# Reshaping a minibinder for a bacterial DUF4280 protein

The target, a bacterial DUF4280 domain-containing protein: MPEFLTTGCMLTCSFGVTPSAFVALELPGKPVIMGMTTATFTEIIPIDNVPPFGMCSSIANPEVASATAAAMGVLTPMPCVPVIAEPWDPPSESVSFEGMPLALVSSTCMCAWGGEIAVDVPAEFVATTET

The starting design, an 82-residue helical minibinder: QRRNERIFERIRREALREAGNPRDYLAILRAARRLAKRRGAPGAARLRLLSFVIEEAREDPAQPASPEFQAELRAFKREIRQ

In silico complex, binder last:
Amino acid sequence: MPEFLTTGCMLTCSFGVTPSAFVALELPGKPVIMGMTTATFTEIIPIDNVPPFGMCSSIANPEVASATAAAMGVLTPMPCVPVIAEPWDPPSESVSFEGMPLALVSSTCMCAWGGEIAVDVPAEFVATTET
Amino acid sequence: QRRNERIFERIRREALREAGNPRDYLAILRAARRLAKRRGAPGAARLRLLSFVIEEAREDPAQPASPEFQAELRAFKREIRQ
């Protein structure tokens, strides 16, 4: 049933300490599933669409690299500030909004620091579980 | 639908002209944001302009990874919501 990325989907990052909840852009005519707004495949804006994943442990993150160097090589996580430069991939091949394919729960995107961002818990399951 | 498409295409072409360099994605993004605001473009057309730049910038990921580009993306998206 849950096919599309929507507001409320729980995201994980492979270098992030905690999950975050996706937020889709609200526009007239955008598809809504069970009261949750769907996302087009380029809705990858840090903080606005993709909130931080707590702390980041990627050495490719300059803040982590700097802190780790200061700690004499002991990996030292720093607050996550996601930097996302790629769309959600693969997008829907059949459903679009204004010519922009929708993102899927099976889609992933990459943080500039090498973290893979994926949907862990679709929003429909979150809403049901929380009753 | 088709009207939003025409508005998008018109602004896209103007933004590319104003930026001059088709590979300077920050310049294109700034021009697109400015033109969309001046013309009162609908939210769907604005989102499509943002999508266009994000897709094009895949050719040089260092640009969208920069703090300046990221700040412009956030500003553009915020204006779509208004």
């Amino acid at each position: 049933m849950p096919e599309f990325l929507t507001t409320g989907c729980m995201l994980t990052c492979s270098f992030g300490v905690t999950p975050s909840a996706f937020v889709a852009l609200e526009l007239p005519g955008k598809p809504v599933i069970m009261g949750m707004t769907t996302a087009t495949f380029t809705e990858i804006i840090p903080i606005d669409n993709v909130p931080p994943f707590g702390m980041c442990s990627s050495i490719a993150n300059p803040e982590v690299a700097s802190a780790t160097a200061a700690a004499m090589g002991v990996l030292t996580p720093m607050p996550c500030v996601p930097v996302i430069a790629e769309p959600w991939d693969p997008p829907s091949e059949s459903v679009s909004f204004e010519g922009m394919p929708l993102a899927l729960v099976s889609s992933t995107c990459m943080c500039a620091w090498g973290g893979e961002i994926a949907v862990d818990v679709p929003a429909e399951f979150v809403a049901t579980t929380e009753t | 639908q088709r009207r939003n498409e025409r508005i998008f295409e018109r602004i896209r072409r103007e933004a590319l002209r104003e930026a001059g360099n088709p590979r300077d994605y920050l310049a294109i993004l700034r021009a697109a944001r400015r033109l969309a605001k001046r013309r009162g473009a609908p939210g769907a057309a604005r989102l499509r302009l943002l999508s266009f730049v994000i897709e094009e910038a895949r050719e040089d990921p260092a640009q969208p990874a920069s703090p300046e580009f990221q700040a412009e993306l956030r500003a553009f998206k915020r204006e779509i919501r208004q």

The site is made of target loops, where nonpolar residues such as Leu25, Leu27, Ile44, Ile45 and Met100 mix with polar ones such as Thr42, Asp48, Asn49 and Glu98. The binder meets them mainly with helices 3 and 5. All structures here are predicted, and every verdict on binding is computed from their interfaces rather than measured.

Each round makes one or more swaps in the parent, the best design so far, and is judged against it.

## Helix 3 and its partners on helix 5

Round 1. What happens when the binder's isoleucine 54 goes to asparagine and isoleucine 80 to leucine?

Result: The variant underperforms badly in silico, and the parent stays. Ile54, on helix 3, rests against the target's Thr42, Ile44 and Pro87, while Ile80, on helix 5, meets target Leu25 and Leu27. After the swaps, the binder cannot be placed reliably. A polar amide in a largely greasy patch is a plausible cause, but the two effects cannot be separated.

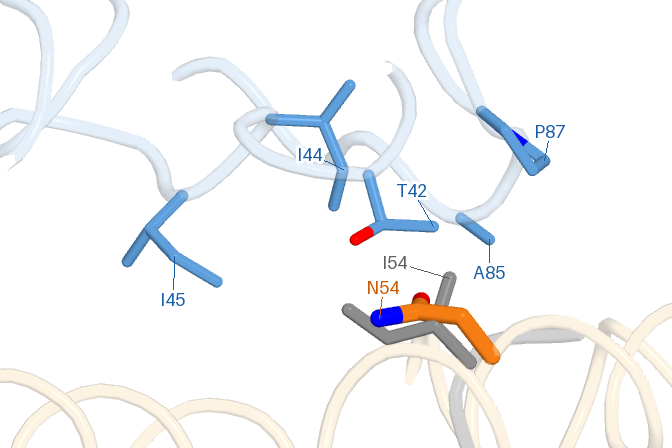
Isoleucine 54 to asparagine, overlaid on the parent's pose near target Thr42, Ile44 and Pro87, with the old side chain gray, the new one orange and target residues blue. Throughout, dashed lines are the polar contacts of just the one model drawn; some don't hold up in repeat predictions, and the text doesn't count them.

Round 2. How does leucine 47 to glutamate, on helix 3, fare?

Result: It is predicted to bind more tightly and becomes the parent. Glu47 keeps leucine's contacts with target Leu25, Leu27 and Met100. It also brings a negative charge near target Glu43, and the binder's Asn4 stops leaning on target Glu98, so the contacts do not explain the gain.

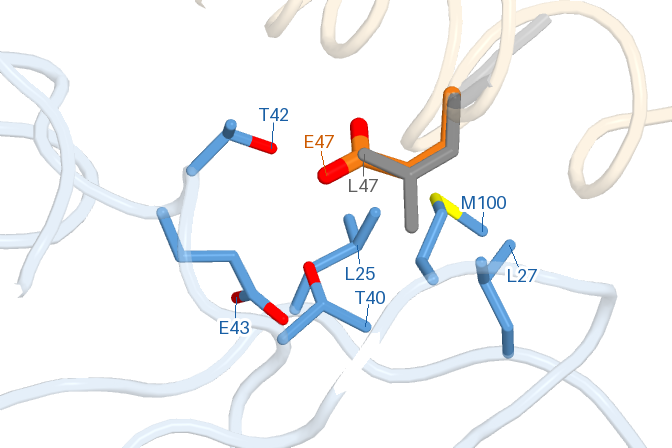
Leucine 47 to glutamate among target Leu25, Leu27, Glu43 and Met100.

Round 3. What about serine 51 to methionine, one turn along?

Result: This swap is expected to hurt greatly and is dropped. Ser51 hydrogen-bonds to target Thr42 and nestles against it and Met100; with methionine, no dependable complex emerges. The longer side chain lacks the hydroxyl and probably crowds the space.

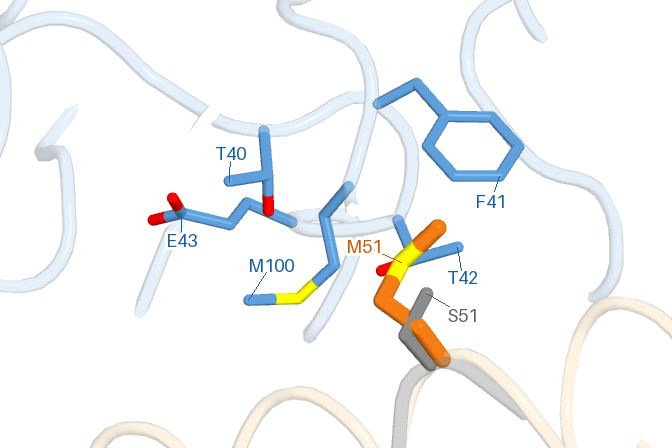
Serine 51 to methionine, overlaid on the parent's pose beside target Thr42 and Met100.

Round 4. Does arginine 78 to lysine, on helix 5, make a difference?

Result: Predicted binding is about the same, so arginine stays. Arg78 forms a salt bridge with target Asp48, whereas Lys78 finds no lasting partner. That bridge apparently contributes little.

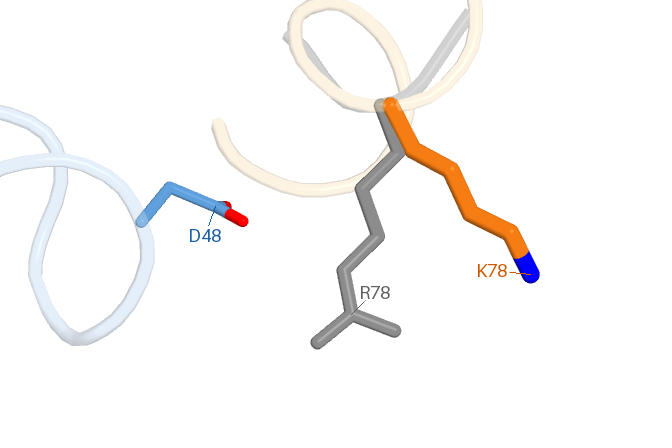
Arginine 78 to lysine, with target Asp48.

Round 5. What comes of pairing isoleucine 54 to phenylalanine with arginine 74 to histidine?

Result: Far weaker binding is predicted, and neither swap is kept. Phe54 still touches target Ile44 but trades Thr42 and Pro87 for Ala85, and the binder's Arg58 also loses Pro87. On helix 5, Arg74 had touched target Ile45 and formed a salt bridge with Asp48; His74 instead meets Pro46 and Ile47, hydrogen-bonding to the Pro46 backbone. The bulky phenyl ring may displace helix 3, though either swap could be responsible.

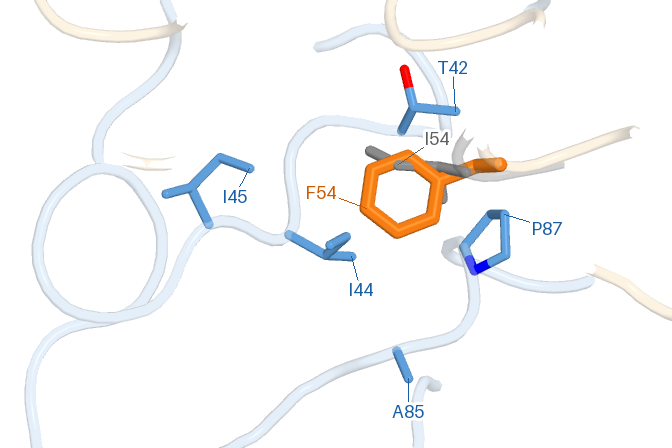
Isoleucine 54 to phenylalanine near target Thr42, Ile44, Ala85 and Pro87.

## Around target Leu25, Asn49 and Pro87

Round 6. How does the design respond to lysine 77 to tyrosine, on helix 5?

Result: It outperforms the parent in silico and takes its place. Lys77 lay against target Leu25, Ile45 and Asp48. Tyr77 retains these neighbors and also touches and hydrogen-bonds to Asn49, while the binder's Ala44 gains contact with target Phe97. Tyrosine seems to suit this mixed surface, offering a ring to the nonpolar side chains and a hydroxyl to the polar edge.

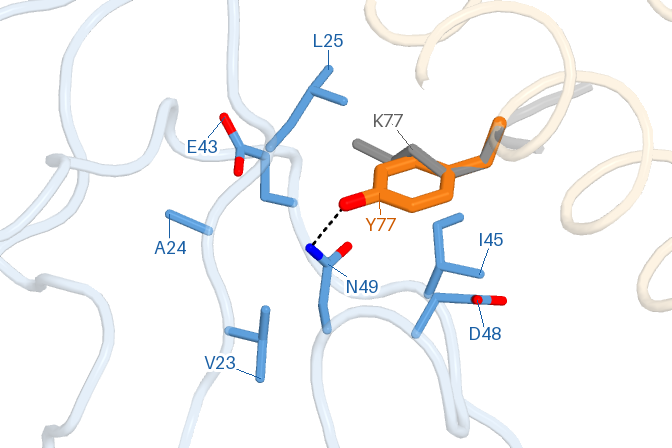
Lysine 77 to tyrosine among target Leu25, Ile45, Asp48 and Asn49.

Round 7. What if asparagine 4 goes to arginine and tyrosine 77 to lysine?

Result: The pair is expected to hurt severely and is discarded. In the parent, Asn4 on helix 1 hydrogen-bonds to target Glu98, and Tyr77 to target Asn49; the variant has no trustworthy placement. It differs from the round 2 design only by Arg4, which suggests that arginine fits poorly here despite the nearby negative charge.

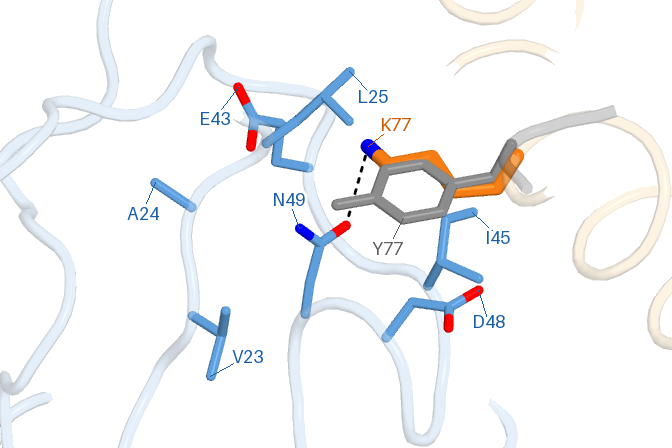
Tyrosine 77 to lysine, with target Leu25, Ile45, Asp48 and Asn49.

Round 8. Where does arginine 58 to lysine, on helix 3, lead?

Result: The variant ties with the parent in silico and is not adopted. Both side chains lie against target Pro87, a contact that either long stem can presumably supply.

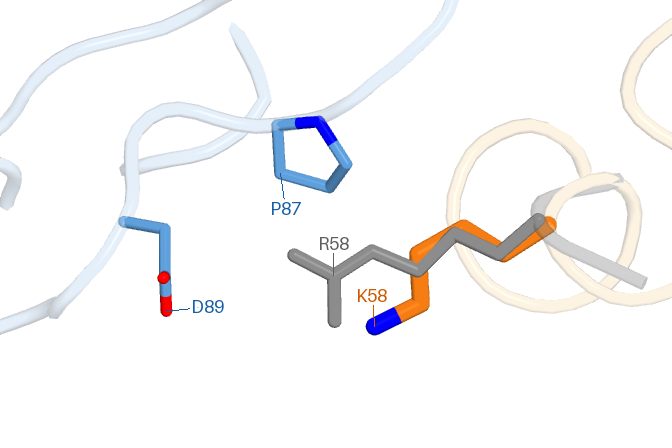
Arginine 58 to lysine near target Pro87 and Asp89.

Round 9. What does isoleucine 80 to valine do?

Result: The design is predicted to bind more weakly, so isoleucine remains. Ile80 touches target Leu25 in this parent, and Val80 touches both Leu25 and Leu27. Elsewhere, however, the binder's Ala44 and Arg78 no longer rest against target Phe97 and Asp48, respectively. The shorter side chain may make the binder settle differently, at a cost to other contacts.

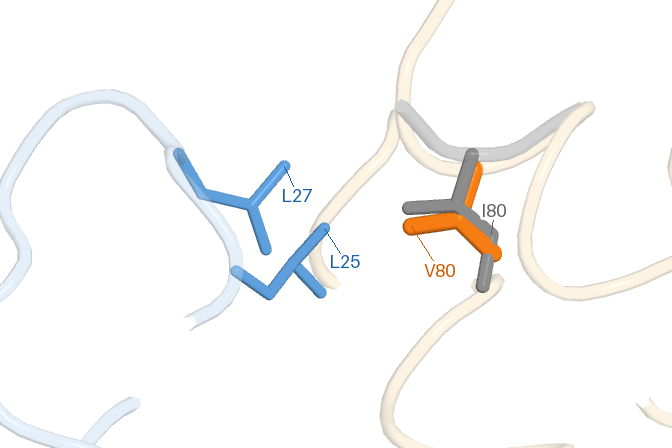
Isoleucine 80 to valine beside target Leu25 and Leu27.

Round 10. With Tyr77 now in place, how does serine 51 to methionine fare?

Result: It underperforms by a wide margin in silico and is set aside. Serine still hydrogen-bonds to target Thr42 beside Met100, and methionine again leaves the binder's position uncertain. The tyrosine on helix 5 evidently cannot compensate.

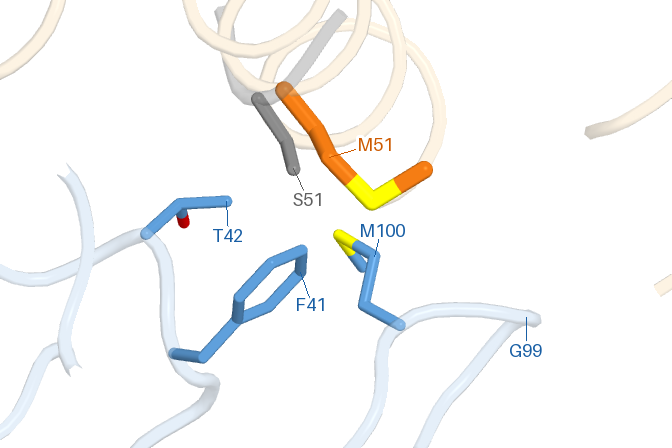
Serine 51 to methionine near target Phe41, Thr42 and Met100.

Round 11. What follows from tyrosine 77 to arginine together with isoleucine 80 to lysine?

Result: Much weaker binding is expected, and the parent stands. Both original residues cover target Leu25, with Tyr77 also reaching Ile45, Asp48 and Asn49. No convincing complex is found for the variant. Two positive charges probably make a poor cover for leucine, although neither swap is tested alone.

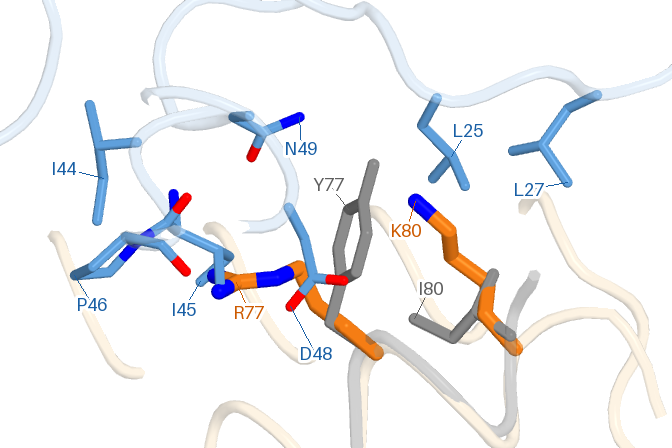
Tyrosine 77 to arginine and isoleucine 80 to lysine, overlaid on the parent's pose near target Leu25, Ile45, Asp48 and Asn49.

## Along target Phe41, Ile45 and Glu86

Round 12. How do glutamate 55 to lysine and arginine 58 to histidine, both on helix 3, work out?

Result: Little change in binding is predicted, and neither is carried forward. Residue 55 touches target Phe41 with either charge, suggesting that its carbon stem makes the contact. His58 keeps arginine's contact with target Pro87 and adds Glu86.

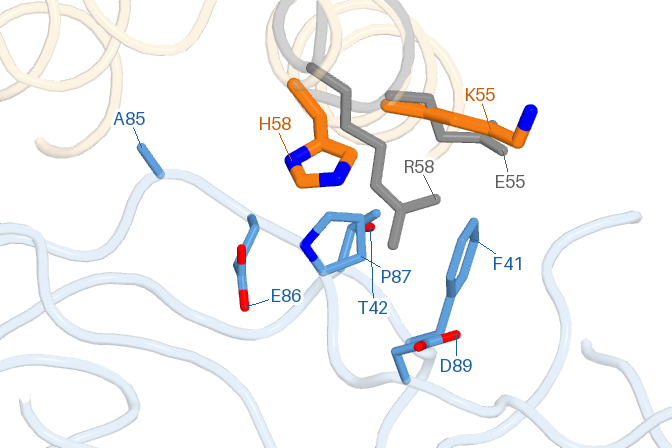
Glutamate 55 to lysine and arginine 58 to histidine, with target Phe41, Glu86 and Pro87.

Round 13. What about glutamate 47 to leucine with glutamate 55 to arginine?

Result: Together they are expected to help, and both enter the parent. Leu47 keeps contact with target Leu25, Leu27 and Met100, giving up glutamate's contact and hydrogen bond with Thr40 but removing the like charge near Glu43. Residue 55 stays against target Phe41, and the binder's Arg48 gains a hydrogen bond to the backbone of target Glu98. Shedding two negative charges may suit this acidic target. Still, glutamate beat leucine in round 2, and neither swap can be credited alone.

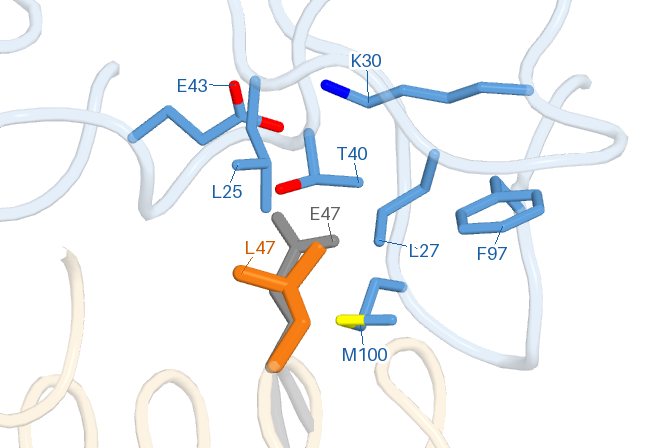
Glutamate 47 to leucine among target Leu25, Leu27, Thr40, Glu43 and Met100.

Round 14. What is the effect of serine 51 to histidine?

Result: The variant is predicted to bind far more weakly, so serine stays. His51 keeps contact with target Thr42 and Met100 and adds Phe41, but the hydrogen bond to Thr42 is gone. As with methionine, added bulk seems a poor substitute for a small, well-placed hydroxyl.

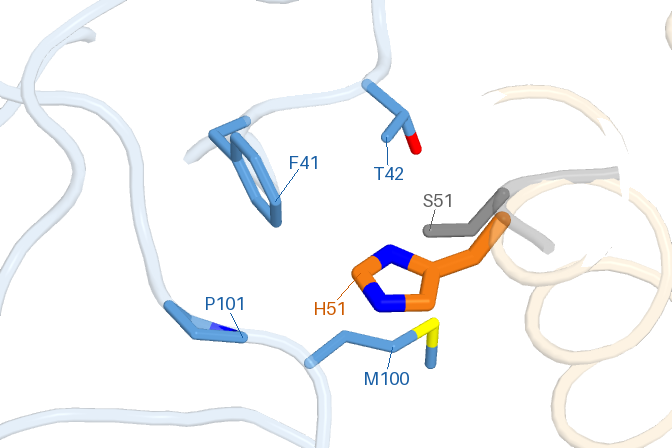
Serine 51 to histidine beside target Phe41, Thr42 and Met100.

Round 15. How does leucine 73 to tryptophan, on helix 5, turn out?

Result: In silico it underperforms heavily and is rejected. Leu73 sits against target Ile45, whereas the tryptophan variant cannot be positioned with any certainty. The large double ring probably lacks room.

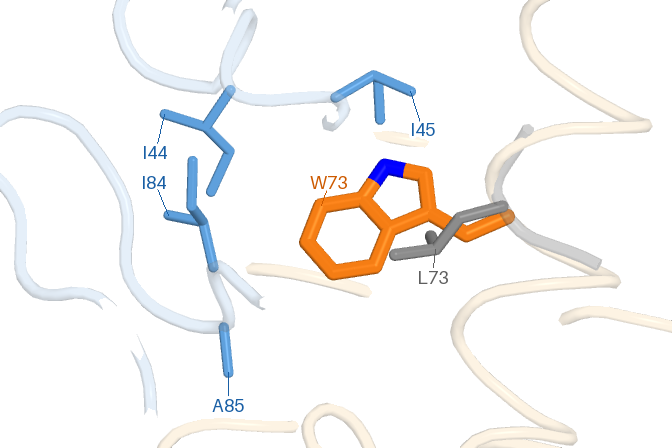
Leucine 73 to tryptophan near target Ile44, Ile45, Ile84 and Ala85.

Round 16. What does proline 61 to arginine, on helix 4, bring?

Result: Computed binding is essentially unchanged, and proline is retained. Pro61 only grazes target Ala85, while Arg61 forms a salt bridge with Glu86. A charge pair at the rim may earn little because water competes for both partners.

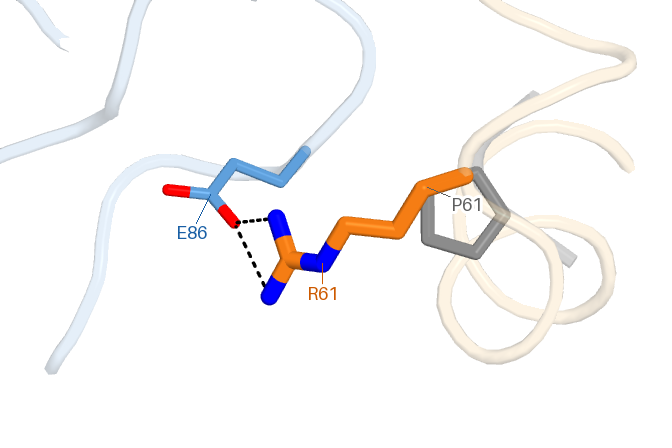
Proline 61 to arginine, with target Glu86.

## The whole interface

The best design overall comes from round 13: QRRNERIFERIRREALREAGNPRDYLAILRAARRLAKRRGAPGAARLRLLSFVIREAREDPAQPASPEFQAELRAFYREIRQ

Its net swaps are glutamate 55 to arginine and lysine 77 to tyrosine, since position 47 has returned to leucine. It far outperforms the starting design in silico, and its interface is predicted with confidence.

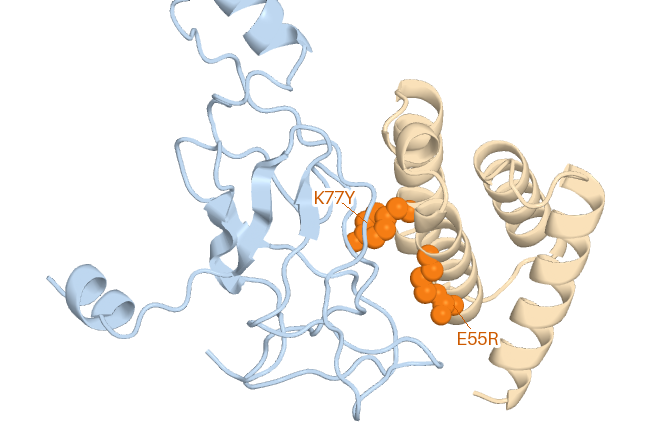
The final complex, with the target pale blue, the binder pale orange and the changed side chains, Arg55 and Tyr77, as orange spheres.

On binder helix 3, the predictions favor a small serine at 51, bonded to target Thr42, and appear to prefer isoleucine at 54, though its replacements come only in paired swaps. Leu47 and Arg55 are favored as a pair. On helix 5, they favor tyrosine at 77 to span target Leu25, Ile45 and Asn49, flanked by medium-sized nonpolar side chains: leucine at 73, and isoleucine over valine at 80. On helix 1, Asn4 looks worth keeping opposite target Glu98.

Binder positions 58, 61 and 78 tolerate the swaps tried, and gaining or losing a salt bridge at 61 or 78 barely moves predicted binding. The predictions argue against extra bulk at 51 and 73 and, less directly, against asparagine or phenylalanine at 54 and paired positive charges over target Leu25.